Scientist: The target is cytochrome c-553 from Helicobacter cetorum: MKKIILILSIVTLTQALAQSAKDIIKTKGCISCHGKKFEKPVGARKLVVNTLSAKQIESDLMDFKTGKKKSAFMQMQVNKLSIEDIKALAKYIPTLK

The starting antibody Fv is: VH: EVQLVESGGGLVQPGGSLRLSCAASGFTVSSYDFSWVRQAPGKGLEWVSVIMIYGGTSYADSVKGRFTISRHNSKNTLYLQMNSLRAEDTAVYYCARHEFDSEVWGQGTTVTVSS VL: DIVMTQSPSFLSASVGDRVTITCRASQGISDFLAWYQQKPGKAPKLLIYAADKLASGVPSRFSGSGSGTEFTLTISSLQPEDFATYYCQQLFNPRSQTFGQGTKLEIK

Predicted complex (target, then binder):
């Protein structure tokens, strides 16, 4: 019983994070450059964001937020995102392959 | 002092070519995103092109295939190569440096496309 | 393209007046809107970024509001140096940026 309750709690939390990420993507300008599933190549390196790991996505979004990575337009996107929002996006985006 | 200075404008016949320059001082062009924005006589502002810090470029539909934005880091200069010019390309052309919370604009350079 | 429509196109006002200019987007653009002031023969000057944030060095009589599709620029007490043309710009899609048509603010 404790294992079943723990598993149900984890699944419920994962679904809430996925819904939070969907809401952010719907209200922010992410898909205009990256595509609906983040499948579009961007930048000179033709980066396809949905192929990155969750850890790499989180790190890159944090670097844009803190200014370690420069991009006026990505900084505009991440400026008002919380760390929790960034983590939710980072977990969700690779699932869109 | 942070400054952008456009040059290379002039009179050109339809079908001709020009290369505009945007010389930067007080900062390094490789560290920023830039746009070209134009303004026809007596008209509003029209975005032309962007070059992003990581090298991605994009163009307004009205210039796509004819104009090329580029960055030359050793000269600390941006360029706009304009080919197959048309009368409707007549405008003052500005370069602008984008930041999250600020922008730097040049004074503009005038392009006139006329027979 | 995201069409940006400003109103009014022309506005006549006196020093000391409160002035409001609106900008409407053809689709939701969140808060990715900037406002610019342009005087004749000069480059545009950024006034407002992120719909409601005042750019450095811009007087506090300027303010912005709105999100989604409708945005306003307000000048709380018009000064002689505020007579200019004002533009909004969407940066929701930085690979296809668009400006409003402009609002010319005239004295008297």
């Amino acid at each position: 019983m404790k294992k079943i309750i723990l598993i149900l709690s984890i699944v419920t939390l994962t679904q809430a994070l996925a819904q939070s990420a969907k809401d952010i993507i719907k209200t922010k300008g992410c898909i205009s450059c990256h595509g609906k599933k983040f499948e579009k190549p961007v930048g000179a390196r033709k980066l396809v964001v949905n192929t990155l790991s969750a850890k790499q996505i989180e790190s890159d979004l944090m670097d844009f937020k803190t200014g370690k990575k420069k991009s006026a337009f990505m900084q505009m996107q991440v400026n008002k995102l919380s760390i929790e929002d960034i983590k939710a996006l980072a977990k969700y985006i690779p699932t869109l392959k | 002092e942070v400054q952008l200075v456009e040059s290379g404008g002039g009179l050109v016949q339809p079908g001709g070519s020009l290369r505009l320059s945007c010389a930067a001082s007080g900062f390094t062009v490789s560290s920023y995103d830039f746009s070209w924005v134009r303004q026809a006589p007596g008209k509003g502002l029209e975005w032309v092109s962007v070059i992003m810090i990581y090298g991605g470029t994009s163009y307004a539909d009205s210039v796509k295939g004819r104009f090329t934005i580029s960055r030359h880091n050793s000269k600390n200069t941006l360029y706009l190569q304009m080919n197959s010019l048309r009368a409707e390309d007549t405008a003052v052309y500005y370069c602008a440096r984008h930041e999250f919370d600020s922008e730097v604009w040049g004074q503009g350079t005038t392009v006139t496309v006329s027979s | 393209d995201i069409v940006m429509t400003q109103s009014p196109s022309f506005l006549s006002a006196s020093v000391g007046d409160r002035v409001t200019i609106t900008c409407r987007a053809s689709q939701g653009i969140s808060d990715f809107l900037a406002w610019y002031q342009q005087k004749p023969g000069k480059a545009p000057k950024l006034l407002i970024y992120a719909a409601d944030k005042l750019a450095s060095g811009v007087p506090s009589r300027f303010s912005g509001s709105g999100s989604g599709t409708e945005f306003t620029l307000t000048i709380s007490s018009l000064q002689p140096e505020d007579f200019a043309t004002y533009y909004c710009q969407q940066l929701f899609n930085p690979r296809s940026q668009t400006f409003g048509q402009g609002t010319k603010l005239e004295i008297k």

Colleague: All structures and binding outcomes here are computed rather than measured, and may be mistaken.

Scientist: Numbering is sequential in each chain, with antibody residues marked HC or LC and target residues unmarked. The first trial is HC D33I+Y54I. HC D33 hydrogen-bonds to the A72 backbone and rests against F73, while HC Y54 contacts F64 and bonds to the A44 and K70 backbones. Does the variant retain, exceed or fall short of the starting baseline's binding?

Colleague: It is predicted to fall far short, with no reliable pose. Isoleucine has no side-chain hydrogen bonds to offer, which could matter at either position.

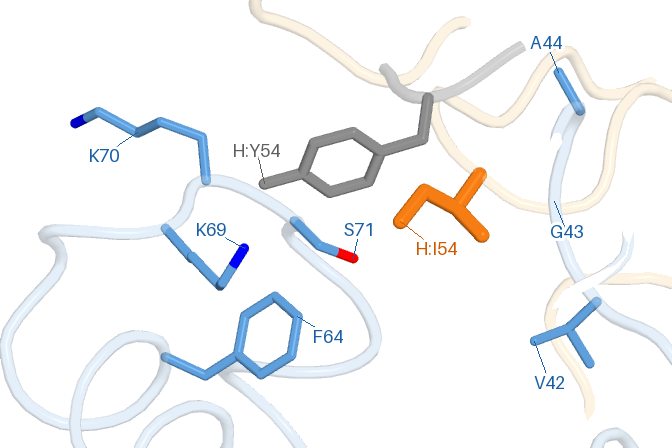
HC Y54I is overlaid on the baseline pose near A44, F64 and K70, with the old side chain gray, the new one orange and target residues blue. Dashes in these pictures mark polar contacts in a single prediction; some don't hold up in repeat predictions, and the text doesn't count them.

Scientist: HC I53 lies against K70 and S71, and LC Q97 grazes F73. How does HC I53Q + LC Q97L change binding?

Colleague: Predicted binding stays about as it is, so the baseline stands. LC L97 settles against F73, but HC Q53 only skims the target, and contacts with A44, S32 and C33 are lost elsewhere. Gains and losses may cancel.

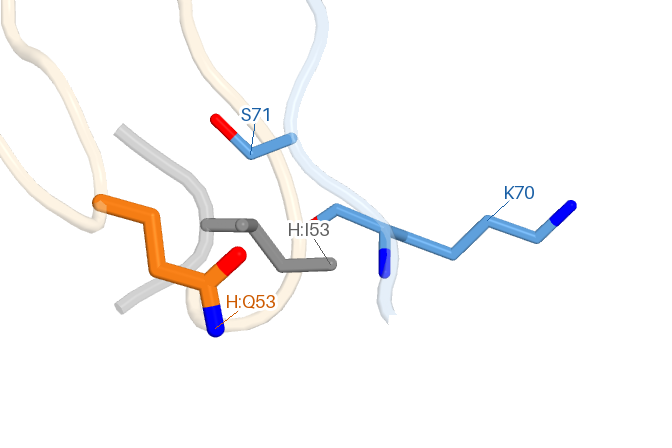
HC I53Q is shown with K70 and S71.

Scientist: HC D33S+G56Y replaces the aspartate at A72 and F73, and a glycine brushing G43 and A44. What does it do to binding?

Colleague: It severely impairs predicted binding, leaving the pose uncertain. Serine may be too short to reach A72, or tyrosine may crowd the loop.

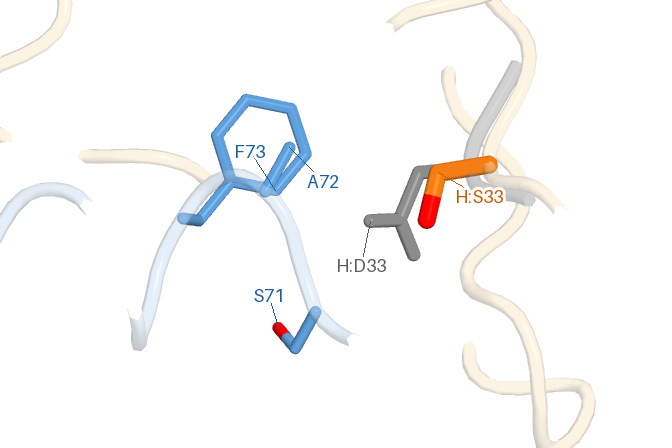
HC D33S is overlaid on the baseline pose beside S71, A72 and F73.

Scientist: HC G55 grazes A44, while LC F92 contacts K28 and G29 and bonds to S32 through its backbone. How does HC G55A + LC F92Y alter recognition?

Colleague: Modelled recognition is essentially unchanged, and neither is kept. LC Y92 contacts T27 and K28 and bonds to the T27 backbone, while HC A55 stays peripheral. HC D33 gains a bond to S71 and HC Y54 loses its bond to A44, suggesting an even trade.

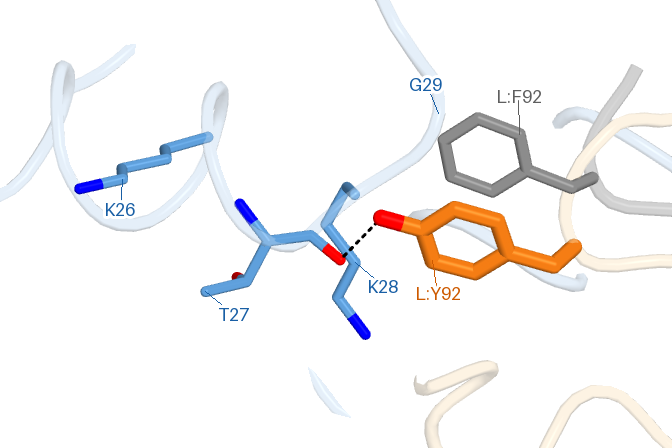
LC F92Y is shown with T27, K28 and G29.

Scientist: HC S31 brushes K70, and LC R95 leans on C33. How does HC S31Q + LC R95S compare with the baseline?

Colleague: It retains about the same predicted binding, so the baseline stays. HC Q31 makes only slight contact with K70, as does LC S95 with C33. The arginine's packing probably adds little.

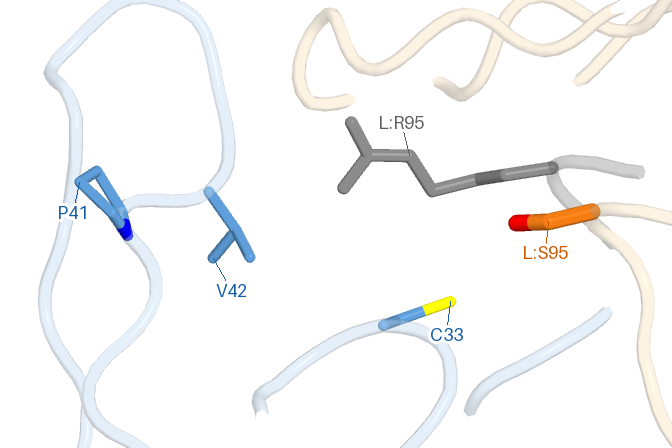
LC R95S is shown with C33, P41 and V42.

Scientist: HC G56 skims G43 and A44, HC H98 contacts F73, and LC N93 meets S32. How does HC G56R+H98Y + LC N93Y change binding?

Colleague: It sharply erodes predicted binding, and no dependable pose emerges. All three side chains grow, so crowding is plausible, but none can be singled out.

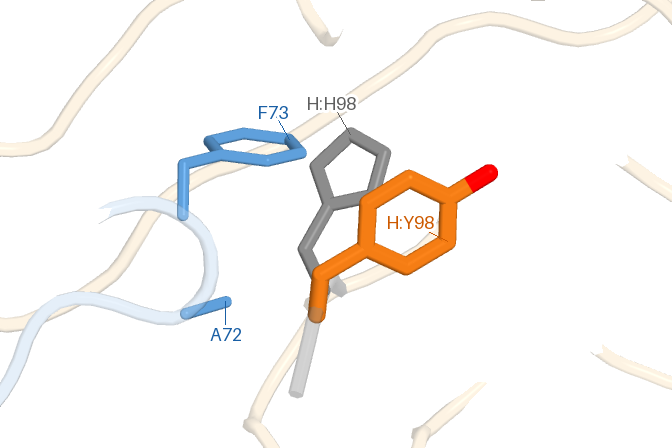
HC H98Y is shown with A72 and F73.

Scientist: HC I53 contacts K70 and S71, and HC F100 lies against the helical residues Q75, M76 and N79. What does HC I53F+F100Y do?

Colleague: It greatly impairs computed binding, with no clear placement on the target. The added hydroxyl may be costly to bury against the helix, or the ring at HC 53 may not fit.

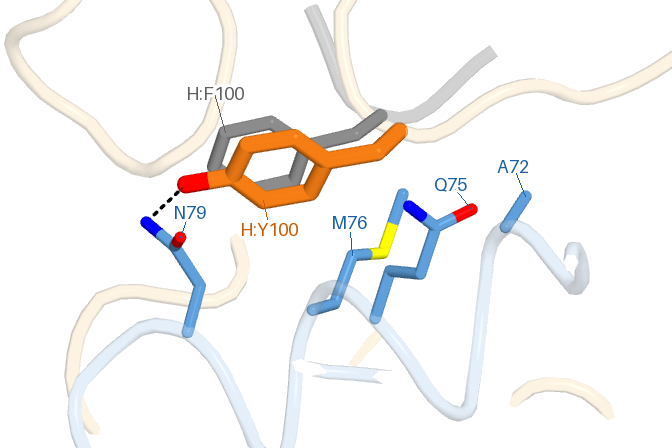
HC F100Y is shown with Q75, M76 and N79.

Scientist: HC Y54W+G56N changes the tyrosine at A44, F64 and K70, and the glycine near G43. How does it alter recognition?

Colleague: Predicted recognition worsens greatly, and the pose is unreliable. Tryptophan is bulkier and lacks tyrosine's hydroxyl. Alternatively, the loop may need glycine, since every variant replacing HC G56 has fared badly.

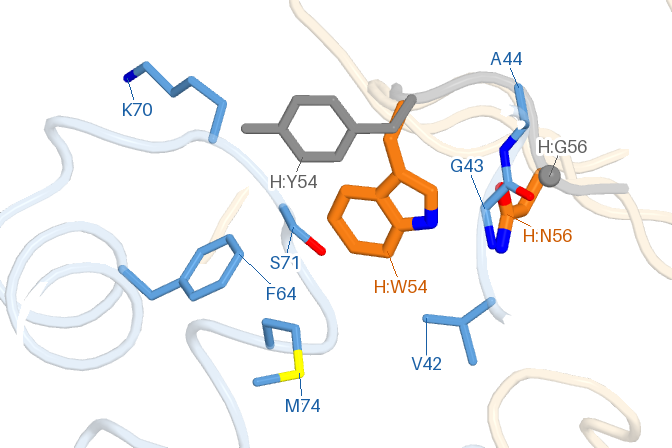
HC Y54W+G56N is overlaid on the baseline pose near G43, A44, F64 and K70.

Scientist: HC Y54K + LC F32Y changes that same tyrosine and a phenylalanine touching K28, M76 and Q77. Does it match the baseline's binding?

Colleague: It falls well short in the prediction, with no trustworthy pose. Lysine may lose the aromatic packing with F64 and be repelled by K70, though the new hydroxyl at LC 32 could also hurt.

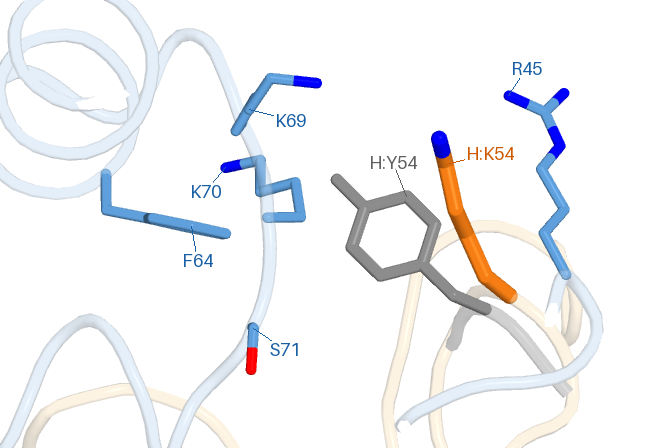
HC Y54K is overlaid on the baseline pose near R45, F64 and K70.

Scientist: HC D33 engages A72 and F73, HC I53 meets K70 and S71, and LC N93 touches S32. How does HC D33E+I53T + LC N93D change binding?

Colleague: It leaves predicted binding much as it is and isn't carried forward. HC E33 bonds to S71 and the A72 and F73 backbones, while HC T53 and LC D93 make only glancing contact. Keeping a carboxylate seems to preserve the anchor at HC 33.

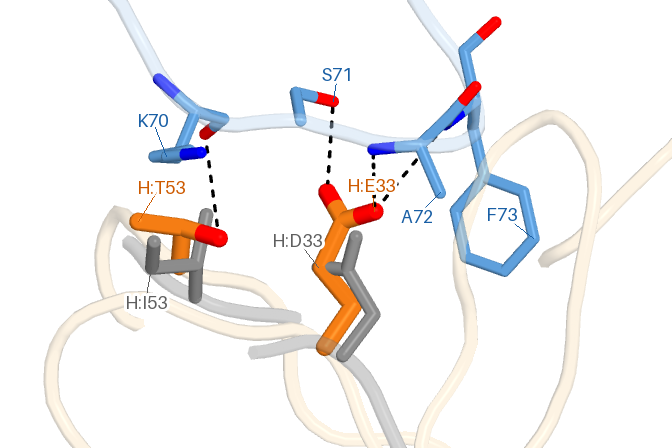
HC D33E+I53T is shown with K70, S71, A72 and F73.

Scientist: HC D33T+F100P + LC R95Y replaces that anchor, the ring on Q75, M76 and N79, and the arginine on C33. What does it do to binding?

Colleague: It is expected to impair binding badly, and the pose is unresolved. Losing the carboxylate or distorting CDR-H3 with proline could each explain that.

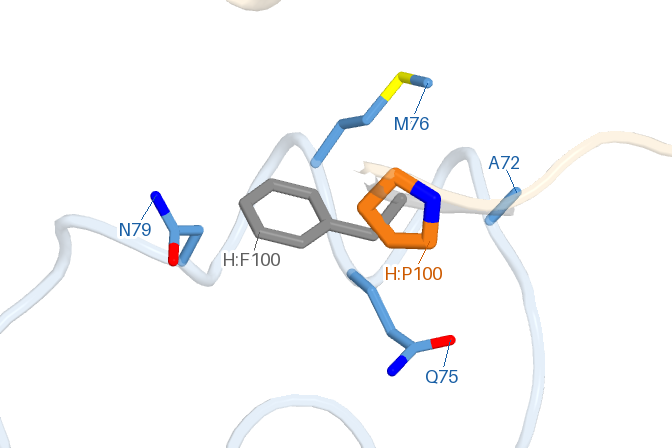
HC F100P is overlaid on the baseline pose beside Q75, M76 and N79.

Scientist: HC F100L + LC F92K replaces the ring on Q75, M76 and N79 and the ring on K28 and G29. How does it alter recognition?

Colleague: Predicted recognition improves, making this the new baseline. HC L100 keeps those helix contacts, so an aromatic ring seems unnecessary there. LC K92 still meets K28 and G29 and bonds to the T27 backbone. Elsewhere, LC D52 gains a salt bridge to K80 and HC D33 bonds to S71, although HC Y54 loses its A44 bond. The new polar contacts may explain the gain, which belongs to the pair.

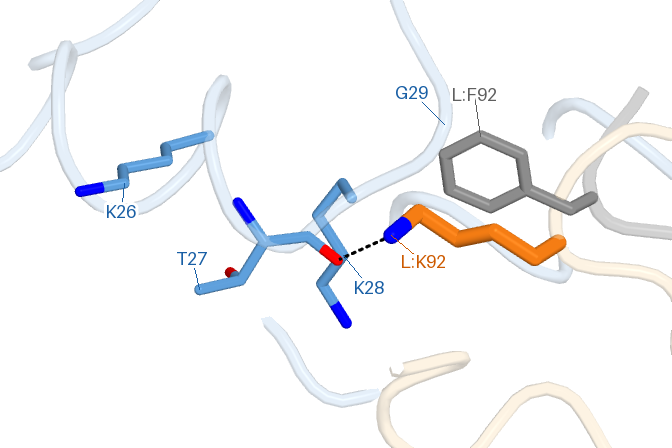
LC F92K is shown with T27, K28 and G29.

Scientist: HC Y32 grazes K70, LC F32 contacts K28, M76 and Q77, and LC L91 rests on M76. How does HC Y32F + LC F32V+L91I compare with the new baseline?

Colleague: It exceeds it in predicted binding, and all three are kept. LC I91 contacts F73 and M76 and bonds to Q77 through its backbone. LC V32 touches only lightly, and HC F32 has no consistent contact. LC S30 now bonds to K28, and LC D31 switches its salt bridge from K80 to K28. Perhaps removing the ring lets CDR-L1 settle around K28, outweighing lost HC contacts with S71 and N79.

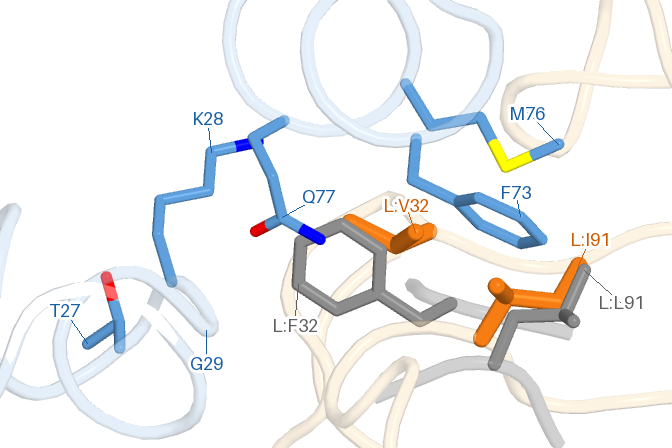
LC F32V+L91I is shown with K28, F73, M76 and Q77.

Scientist: HC I53 now just brushes G43, and LC V32 skims K28, M76 and Q77. How does HC I53L + LC V32L change binding?

Colleague: It boosts predicted binding and becomes the baseline. LC L32 restores packing against K28, M76 and Q77, while HC L53 stays marginal and LC I91 loses F73. Leucine probably fills space that valine leaves open, though its effect isn't isolated.

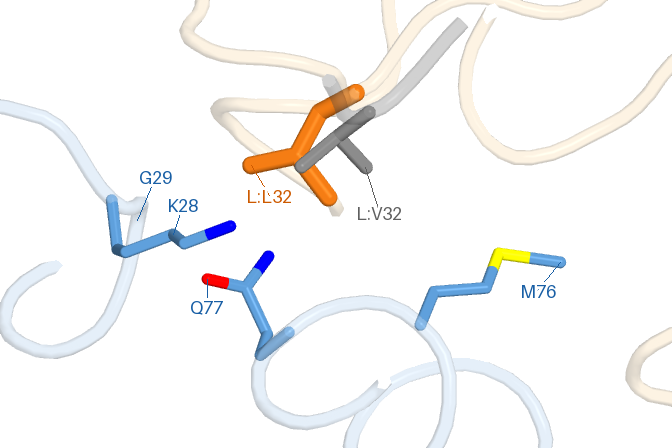
LC V32L is shown with K28, M76 and Q77.

Scientist: HC L100 contacts Q75 and M76, LC L32 meets K28, M76 and Q77, and LC D52 pairs with K80. What does HC L100T + LC L32A+D52L do?

Colleague: It strongly impairs modelled binding and yields no convincing pose. Shrinking both leucines probably strips packing from M76, and the salt bridge loses its acid.

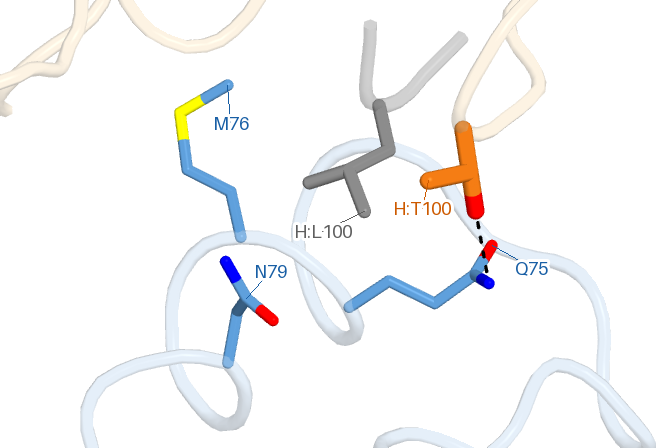
HC L100T is shown with Q75, M76 and N79.

Scientist: In this baseline, LC K92 bonds to the K26 backbone and contacts K28, and LC P94 rests on F73. How does LC K92Y+P94Q alter recognition?

Colleague: Predicted recognition worsens greatly, so the baseline holds. Both new residues keep those contacts, and although LC S30 loses its bond to K28, the contacts don't explain so large a drop. Proline may hold CDR-L3 in shape, but losing the lysine could also matter.

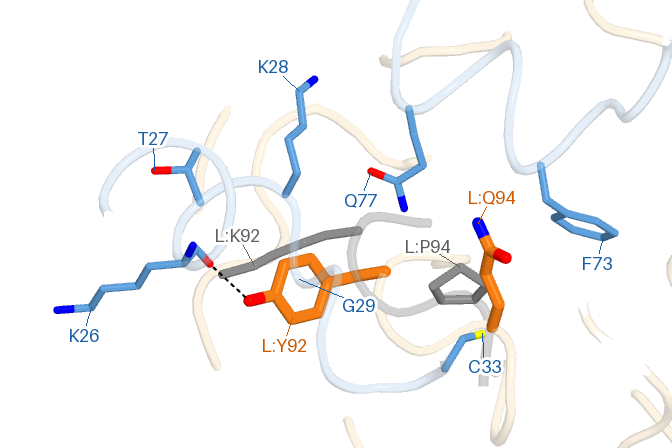
LC K92Y+P94Q is shown with K26, K28, G29 and F73.

Scientist: Which design is best overall?

Colleague: The one carrying HC Y32F+I53L+F100L and LC F32L+L91I+F92K. It has a confidently modelled interface and is predicted to bind far better than the start: VH: EVQLVESGGGLVQPGGSLRLSCAASGFTVSSFDFSWVRQAPGKGLEWVSVIMLYGGTSYADSVKGRFTISRHNSKNTLYLQMNSLRAEDTAVYYCARHELDSEVWGQGTTVTVSS VL: DIVMTQSPSFLSASVGDRVTITCRASQGISDLLAWYQQKPGKAPKLLIYAADKLASGVPSRFSGSGSGTEFTLTISSLQPEDFATYYCQQIKNPRSQTFGQGTKLEIK

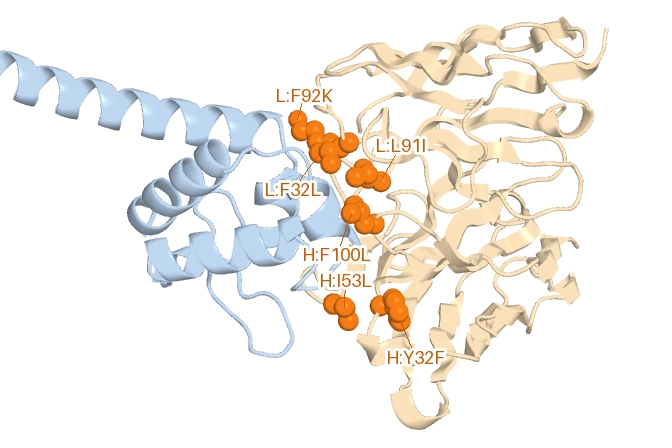
The final complex is shown with the target pale blue, the binder pale orange and side chains that differ from the start as orange spheres.

Scientist: What does this target want from a binder?

Colleague: The predictions favor close packing around F73 and M76. HC V50, HC M52, HC H98 and LC P94 surround F73, and an acidic residue at HC 33 bonds to the neighboring backbone. M76 suits medium-sized aliphatic side chains: leucine at HC 100 and LC 32, and isoleucine at LC 91.

Around that core, they favor tyrosine at HC 54 against F64, lysine at LC 92 reaching the backbone near K26, and acids at LC 31 and LC 52 pairing with K28 and K80. HC 31, HC 53 and LC 95 tolerate some variation.

They argue against losing the acid at HC 33, replacing HC Y54, HC G56 or LC P94, or trading the leucines on M76 for tyrosine or much smaller residues. Each warning is tentative, because those substitutions all come combined with others.